# A helical minibinder against a bacterial prolyl isomerase

The binder covers a surface of mixed character: hydrophobic side chains and an arginine on the target's strands, bordered by a helical patch and by loops carrying polar, charged and aromatic residues. The target is a bacterial peptidyl-prolyl cis-trans isomerase.

Target sequence: MKIFKVLSILSIGLLAVSTQAKNVVLHTNYGEIKIALEQEKAPISSQNFLQYSESGFYNGTIFHRVIDGFMVQAGGFEVDMKQKKANAPIHNEANNGLKNLRGTVAMARTSDPHSATSQFFINTVDNDFLNFSAETARGWGYAVFGNVIEGMDVVDKISQVDTGRSGFHRDVPKQEIIIQSVTVE

Starting binder: MDFDDFDDDGDFLMYFLNDLEKILEIFRAFEKYSKHPGDEDFREIERMLEFMIIDLENELDRQ

Computed backbone of the complex, before any changes:
Amino acid sequence: MKIFKVLSILSIGLLAVSTQAKNVVLHTNYGEIKIALEQEKAPISSQNFLQYSESGFYNGTIFHRVIDGFMVQAGGFEVDMKQKKANAPIHNEANNGLKNLRGTVAMARTSDPHSATSQFFINTVDNDFLNFSAETARGWGYAVFGNVIEGMDVVDKISQVDTGRSGFHRDVPKQEIIIQSVTVE
Amino acid sequence: MDFDDFDDDGDFLMYFLNDLEKILEIFRAFEKYSKHPGDEDFREIERMLEFMIIDLENELDRQ
Repeated sequence: MKIFKVLSILSIGLLAVSTQAKNVVLHTNYGEIKIALEQEKAPISSQNFLQYSESGFYNGTIFHRVIDGFMVQAGGFEVDMKQKKANAPIHNEANNGLKNLRGTVAMARTSDPHSATSQFFINTVDNDFLNFSAETARGWGYAVFGNVIEGMDVVDKISQVDTGRSGFHRDVPKQEIIIQSVTVE
Repeated sequence: MDFDDFDDDGDFLMYFLNDLEKILEIFRAFEKYSKHPGDEDFREIERMLEFMIIDLENELDRQ
């Protein structure tokens, strides 16, 4: 076998890897959380998450809502519950067949199904009631766009911190849990 | 409580948030005195109520 054939296969493989599904690593003061994105099934949500990650928007944001036995939420607030201004909302992709299972990552939103911006949550248990059932206000559910492939132990540790109220917000961690930086692999 | 500190839309959302929190508290009291406290059905209903509150808090954040 000629060396050129091996180099050509490796070059094609590197190009294919560079155009395939990406991993995102959240570097937190509690440890690292590696998320595999579902770019084929959730292209809008995945690209939105990548854009916030690559622009540095998540740097210095906190996990601002933590409910043990349910989920942990981040990506919209800095320390002291200082809200960051996000980009325009995206279309809800919850009808993509992906389920809100333990370890999956989904877009947070308001009661408007098509209102997700920067905030995301990580399911710490199976949350079937969050799944798409119909294109109605109640039935749209929450769009899964990735899953934790490394650092679910970090997520579980985050889920168990002490929480309290901050203004009208419930379930705010008493110790700051900060996304220090985000890398795309 | 005097709600003149909020605009009309914010006042309504704060009233609604407070009512949902009271409903959740009442539901937790029912669970405590049920035959099967901690049953998965009770926990699921609690998570649904909590998520309604979460969505409303997110709505207030955008006011």

The binder's second helix makes most of the contacts, running from target F70 and F129, past R65, toward T110 and F77. Its first helix meets the target loop bearing R165, F168 and R170. The binder has 63 residues, and every target residue named here has a higher number.

All structures and effects on binding are computational judgments drawn from predicted complexes, and none is measured. Each candidate is built on and compared with the baseline, the best design so far.

## The second helix beside target R65 and F168

The first candidate changes I to T at position 54 and D to S at position 61. Binder I54 lies against target R65 and F70, while D61 touches F77 and F168, hydrogen-bonds to H169 and makes a backbone hydrogen bond to Q83. The modelled interface deteriorates sharply, and the binder cannot be placed reliably. Both side chains shrink, so lost packing or lost polar contact could be responsible.

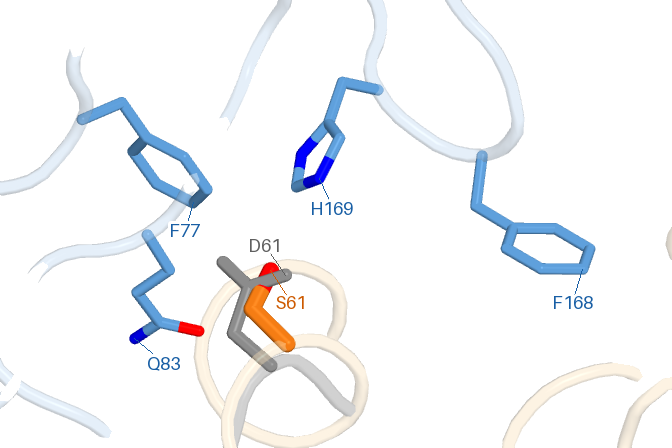
D to S at position 61 near target F77, Q83, F168 and H169, with the old side chain gray, the new one orange and target residues blue. Each close-up shows one of several predicted models, with close polar atoms joined by dashes; some don't hold up in repeat predictions, and the text doesn't count them.

Next, I to T at position 54 comes with R to E at position 62, whose arginine rests on target T110 and S115 and hydrogen-bonds to the S115 backbone. Again the modelled interface deteriorates badly, leaving the binding mode uncertain. The shared threonine is a natural suspect, though the charge reversal may carry its own cost.

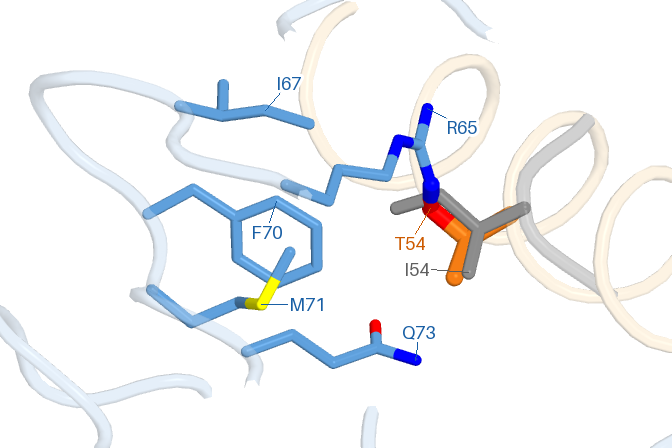
I to T at position 54, among target R65, I67, F70, M71 and Q73.

Another candidate combines E to S at position 57 with L to M at position 60. Binder E57 forms a salt bridge with target R65, lies along F168 and H169, and hydrogen-bonds to the R170 backbone; L60 leans on F168. The result is a large deterioration of the modelled interface, with no trustworthy placement. Serine, short and neutral, probably cannot link R65 to the loop as glutamate does.

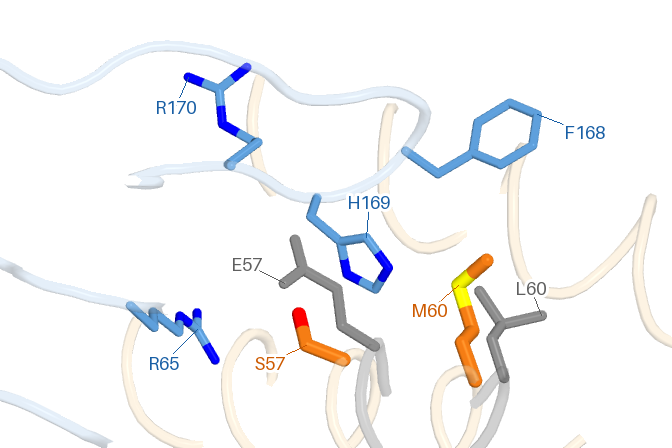
E to S at position 57 and L to M at position 60, beside target R65, F168, H169 and R170.

The same neighbours of target F168 then take E to L at position 57 and L to W at position 60. The modelled interface deteriorates greatly, and no dependable complex emerges. Hydrophobic bulk seems a poor replacement for the carboxylate, although the tryptophan's effect cannot be separated out.

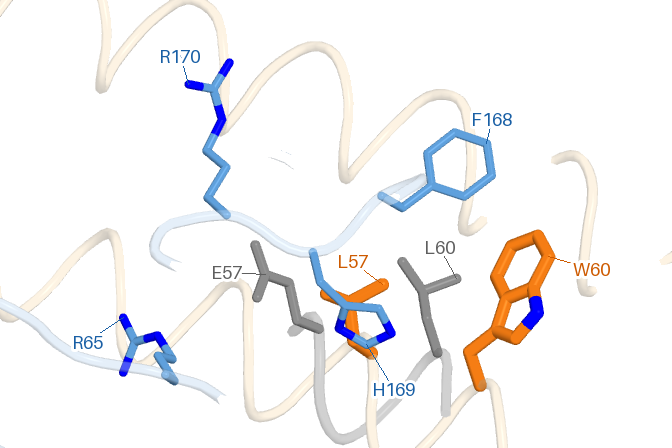
E to L at position 57 and L to W at position 60, facing target R65, F168, H169 and R170.

Both helices change with L to Y at position 17, E to Y at position 50 and I to Q at position 54. Binder L17 touches target F168, E50 touches I67 and F70, and I54 sits against R65 and F70. This deteriorates the modelled interface severely, and new contacts cannot be assigned. A polar residue at 54 is again a plausible cause, as is crowding by either tyrosine.

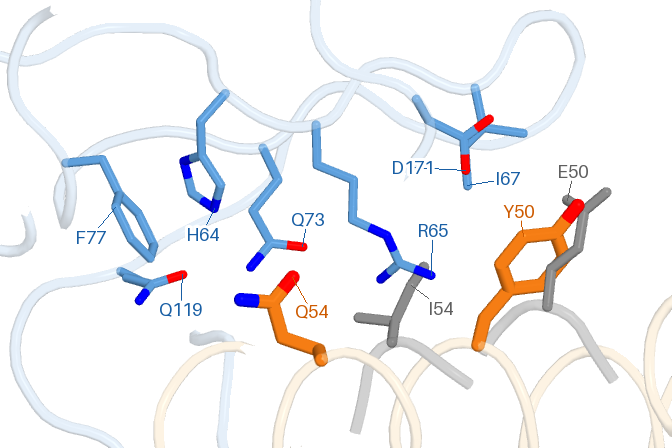
I to Q at position 54 and E to Y at position 50, with target residues including R65, I67, Q73 and D171.

The following candidate carries R to H at position 43, I to K at position 54 and E to D at position 59. Binder R43 only grazes target G69, I54 meets R65 and F70, and E59 touches and hydrogen-bonds to T110. The modelled interface deteriorates steeply, with the binder's position unresolved. Lysine would put a positive charge beside R65, which may be part of the trouble.

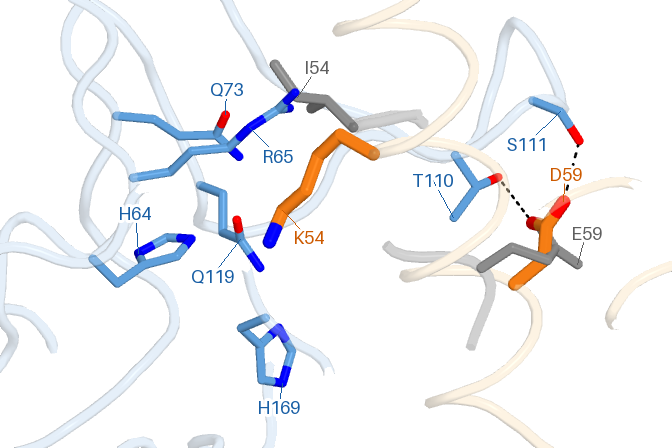
I to K at position 54 and E to D at position 59, near target R65, Q73, T110 and S111.

## Around target F70 and F129

Now come D to K at position 4, R to N at position 47 and F to M at position 51. Binder D4, in a loop, has no consistent target partner. R47 lies across target F70 and F129, and F51 against F129, L130 and Y142. The modelled interface improves greatly, and this candidate becomes the baseline.

N47 keeps its aromatic neighbours and adds a hydrogen bond to the target G69 backbone. M51 retains L130 and Y142 but trades F129 for F70 and F121. Binder I54 also gains contact with target M71, and D55 settles against Y142. Flexible methionine may fit this hydrophobic patch better than a rigid ring, but no substitution can be credited alone, and K4 still finds no partner.

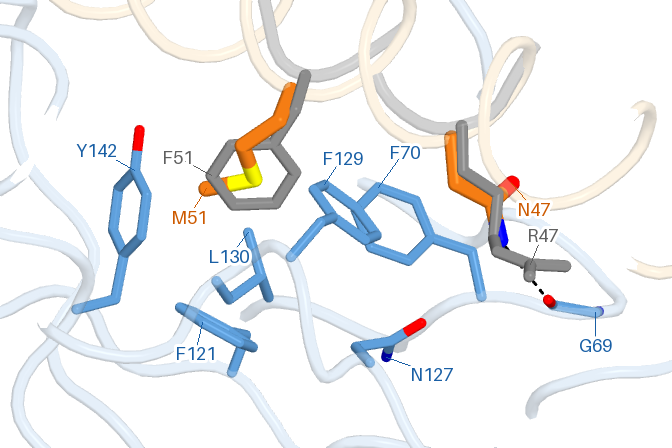
F to M at position 51 and R to N at position 47, among target G69, F70, F121, F129, L130 and Y142.

On this baseline, the substitutions are M to L at position 48 and E to D at position 50. Binder M48 touches target F129; E50 touches I67 and F70 and here pairs with R170, close to the like charge of D171. The modelled interface deteriorates. Both new residues keep those contacts and binder I53 reaches R170, but M51 loses target F121 and I54 loses M71. The shorter side chains may shift the helix away from the hydrophobic patch.

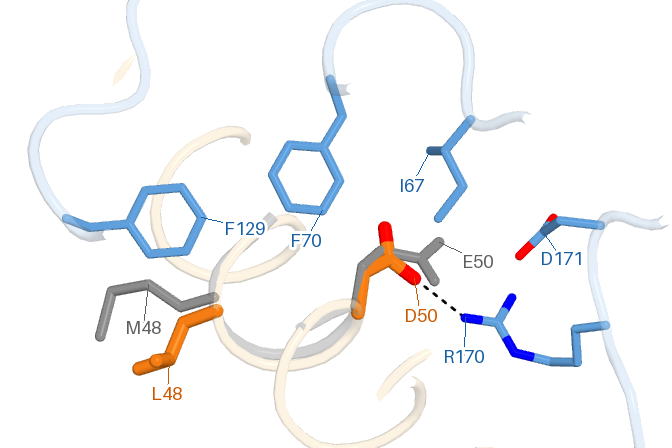
E to D at position 50 and M to L at position 48, with target I67, F70, F129, R170 and D171.

Lysines enter next, through M to K at position 48 and E to K at position 57, replacing the methionine on target F129 and the glutamate paired with R65. The deterioration in the modelled interface is large, and no reliable arrangement is predicted. Repulsion between K57 and R65 is a likely contributor, and K48 may suit F129 poorly.

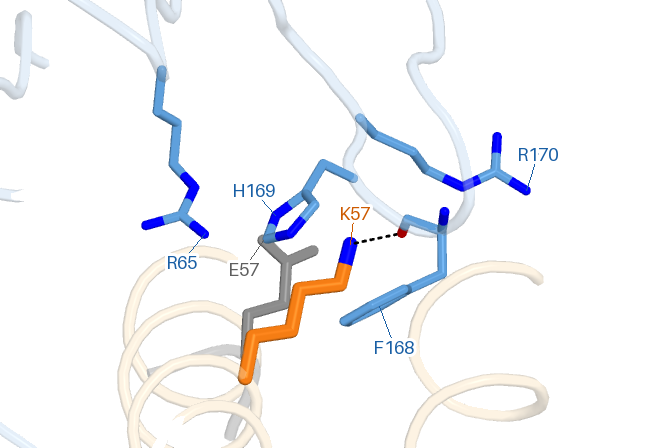
E to K at position 57, next to target R65, F168, H169 and R170.

## The loops bearing target T110 and R170

One candidate joins E to M at position 21, D to S at position 55 and E to I at position 59. Binder E21 forms a salt bridge with target R165 and touches R170, while D55 and E59 hydrogen-bond to Y142 and T110, respectively. The modelled interface deteriorates heavily, leaving no credible placement. Removing these acids probably strips polar anchors from both sides of the site.

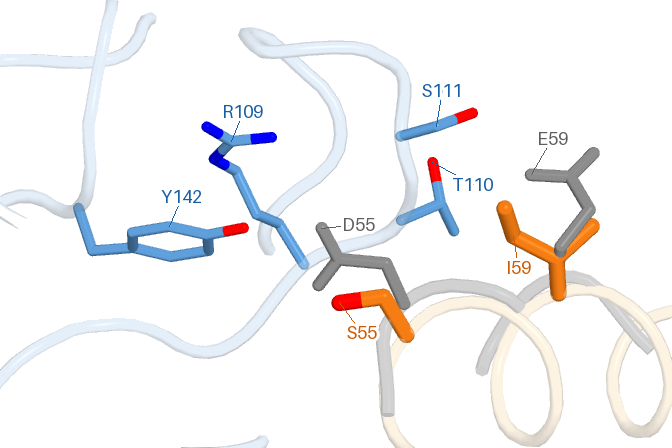
D to S at position 55 and E to I at position 59, overlaid on the baseline's pose, near target R109, T110, S111 and Y142.

Then come R to L at position 28, E to N at position 57 and L to T at position 60. Binder R28 sits near the like-charged target R170, E57 links R65 to that loop, and L60 touches F168. The modelled interface deteriorates markedly. N57 merely brushes R65, L28 and T60 have no stable partners, and binder L17 and D61 lose F168. Any relief of repulsion appears outweighed by a loosened hold on the loop.

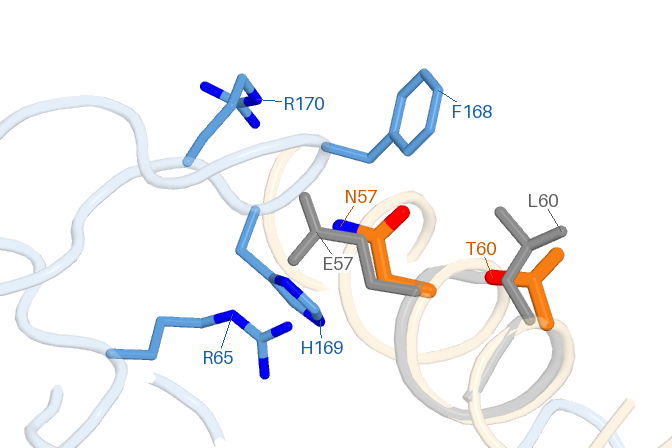
E to N at position 57 and L to T at position 60, alongside target R65, F168, H169 and R170.

An aromatic set follows: E to Y at position 57, N to Y at position 58 and L to W at position 60. Binder N58 touches target R109 and T110 and hydrogen-bonds to the R109 backbone, while E57 and L60 meet F168. The modelled interface deteriorates by a wide margin. Y58 spreads to A108 and Q119 and hydrogen-bonds to T117, Y57 bonds to the F168 backbone, and W60 stays on F168. However, the R65 salt bridge disappears, binder L17 and D61 leave F168, and D61 loses Q83. These losses seem to outweigh the additions.

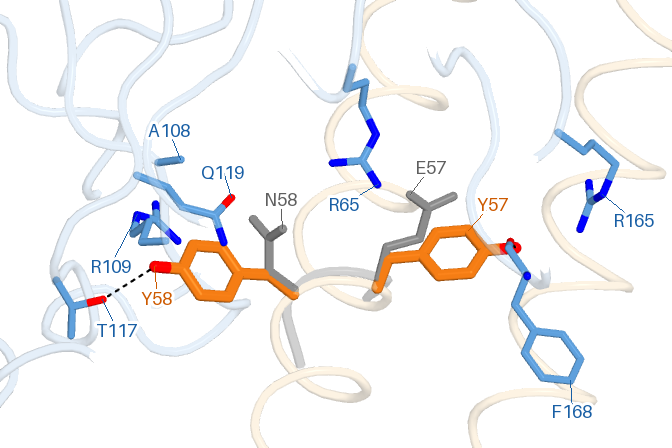
N to Y at position 58 and E to Y at position 57, amid target R65, A108, R109, T117, Q119 and F168.

The next substitutions are L to Y at position 24, I to Q at position 54 and L to Y at position 60. Binder L24 skims target R170, I54 rests on R65 and M71, and L60 on F168. Here the modelled interface deteriorates substantially. Y24 lies against R170, Y60 keeps F168, and binder E50 and R62 gain polar contacts with R65 and T117, respectively. Yet Q54 exchanges M71 for Q73, and D61 loses F168. This fits a preference for a nonpolar residue at 54 without proving it.

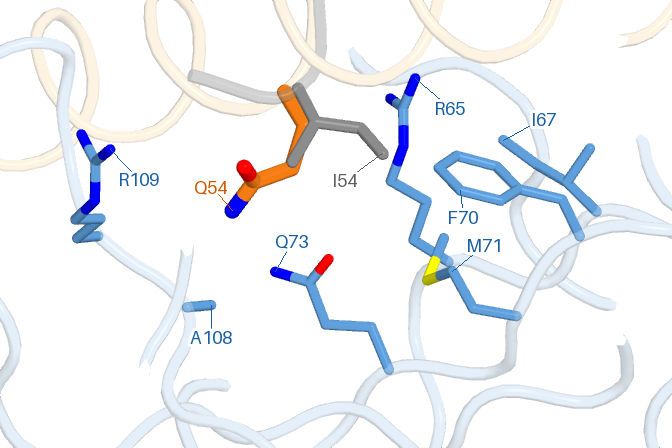
I to Q at position 54, with target residues including R65, F70, M71 and Q73.

Another candidate pairs R to Y at position 28 with E to N at position 50. Binder R28 is close to target R170; E50 touches I67 and F70, pairs with R170 and neighbours D171. The modelled interface improves, and both substitutions enter the baseline. Y28 only grazes R170, N50 retains I67 and F70, and binder E25 takes over the salt bridge to R170. Relief of like-charge repulsion is the likely benefit, though each substitution's share is unknown.

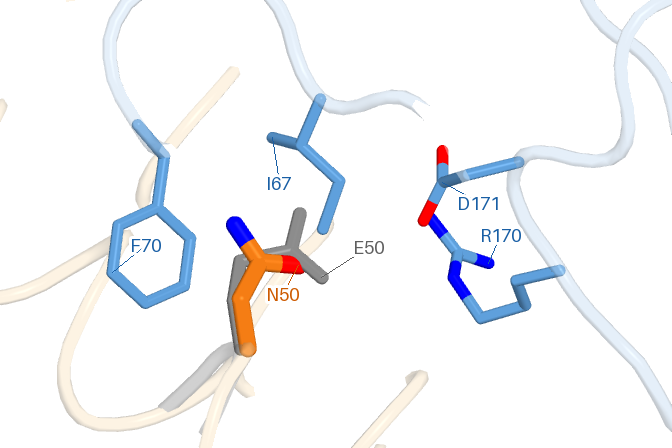
E to N at position 50, beside target I67, F70, R170 and D171.

That baseline receives N to S at position 47 and E to Y at position 57. Binder N47 hydrogen-bonds to the target G69 backbone, and E57 connects R65 with the R170 backbone. The modelled interface deteriorates sharply. S47 keeps F70 and F129 but loses its hydrogen bond. Y57 lies along F168, H169 and R170 and bonds to the F168 backbone, leaving R65. Binder E21 gains a salt bridge to R170, but I54 loses M71 and D61 loses F168. Either missing polar anchor could unsettle the helix.

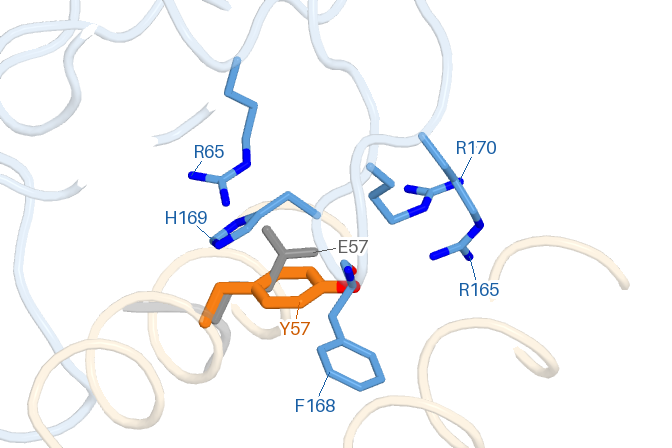
E to Y at position 57, near target R65, R165, F168, H169 and R170.

## The whole interface

The best design carries D to K at position 4, R to Y at position 28, R to N at position 47, E to N at position 50 and F to M at position 51. Its modelled interface is confidently predicted and improves greatly on the start.

Final binder: MDFKDFDDDGDFLMYFLNDLEKILEIFYAFEKYSKHPGDEDFREIENMLNMMIIDLENELDRQ

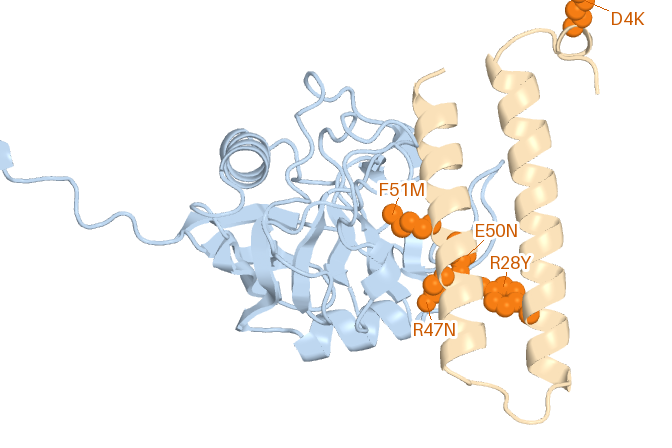
The final complex, with the target pale blue, the binder pale orange and side chains that differ from the start as orange spheres.

The predictions favor a second helix with hydrophobic residues at its centre: M51 against target F70, F121, L130 and Y142, I54 against R65 and M71, and M48 on F129. Around these, they favor polar anchors, especially E57 between target R65 and the R170 backbone, along with N47, D55, N58, E59, D61 and R62. Target F168 is met by L60, while E21 and E25 pair with R165 and R170, and neutral residues at 28 and 50 avoid like charges.

Every candidate that makes position 54 polar or replaces E57 fares far worse, and added aromatic bulk at 58 or 60 does not rescue such changes. Because substitutions always come in groups, these preferences remain inferences. Together, the predictions favor keeping I54 and E57, fitting the hydrophobic patch with a flexible side chain, and keeping positive charge away from target R65 and R170.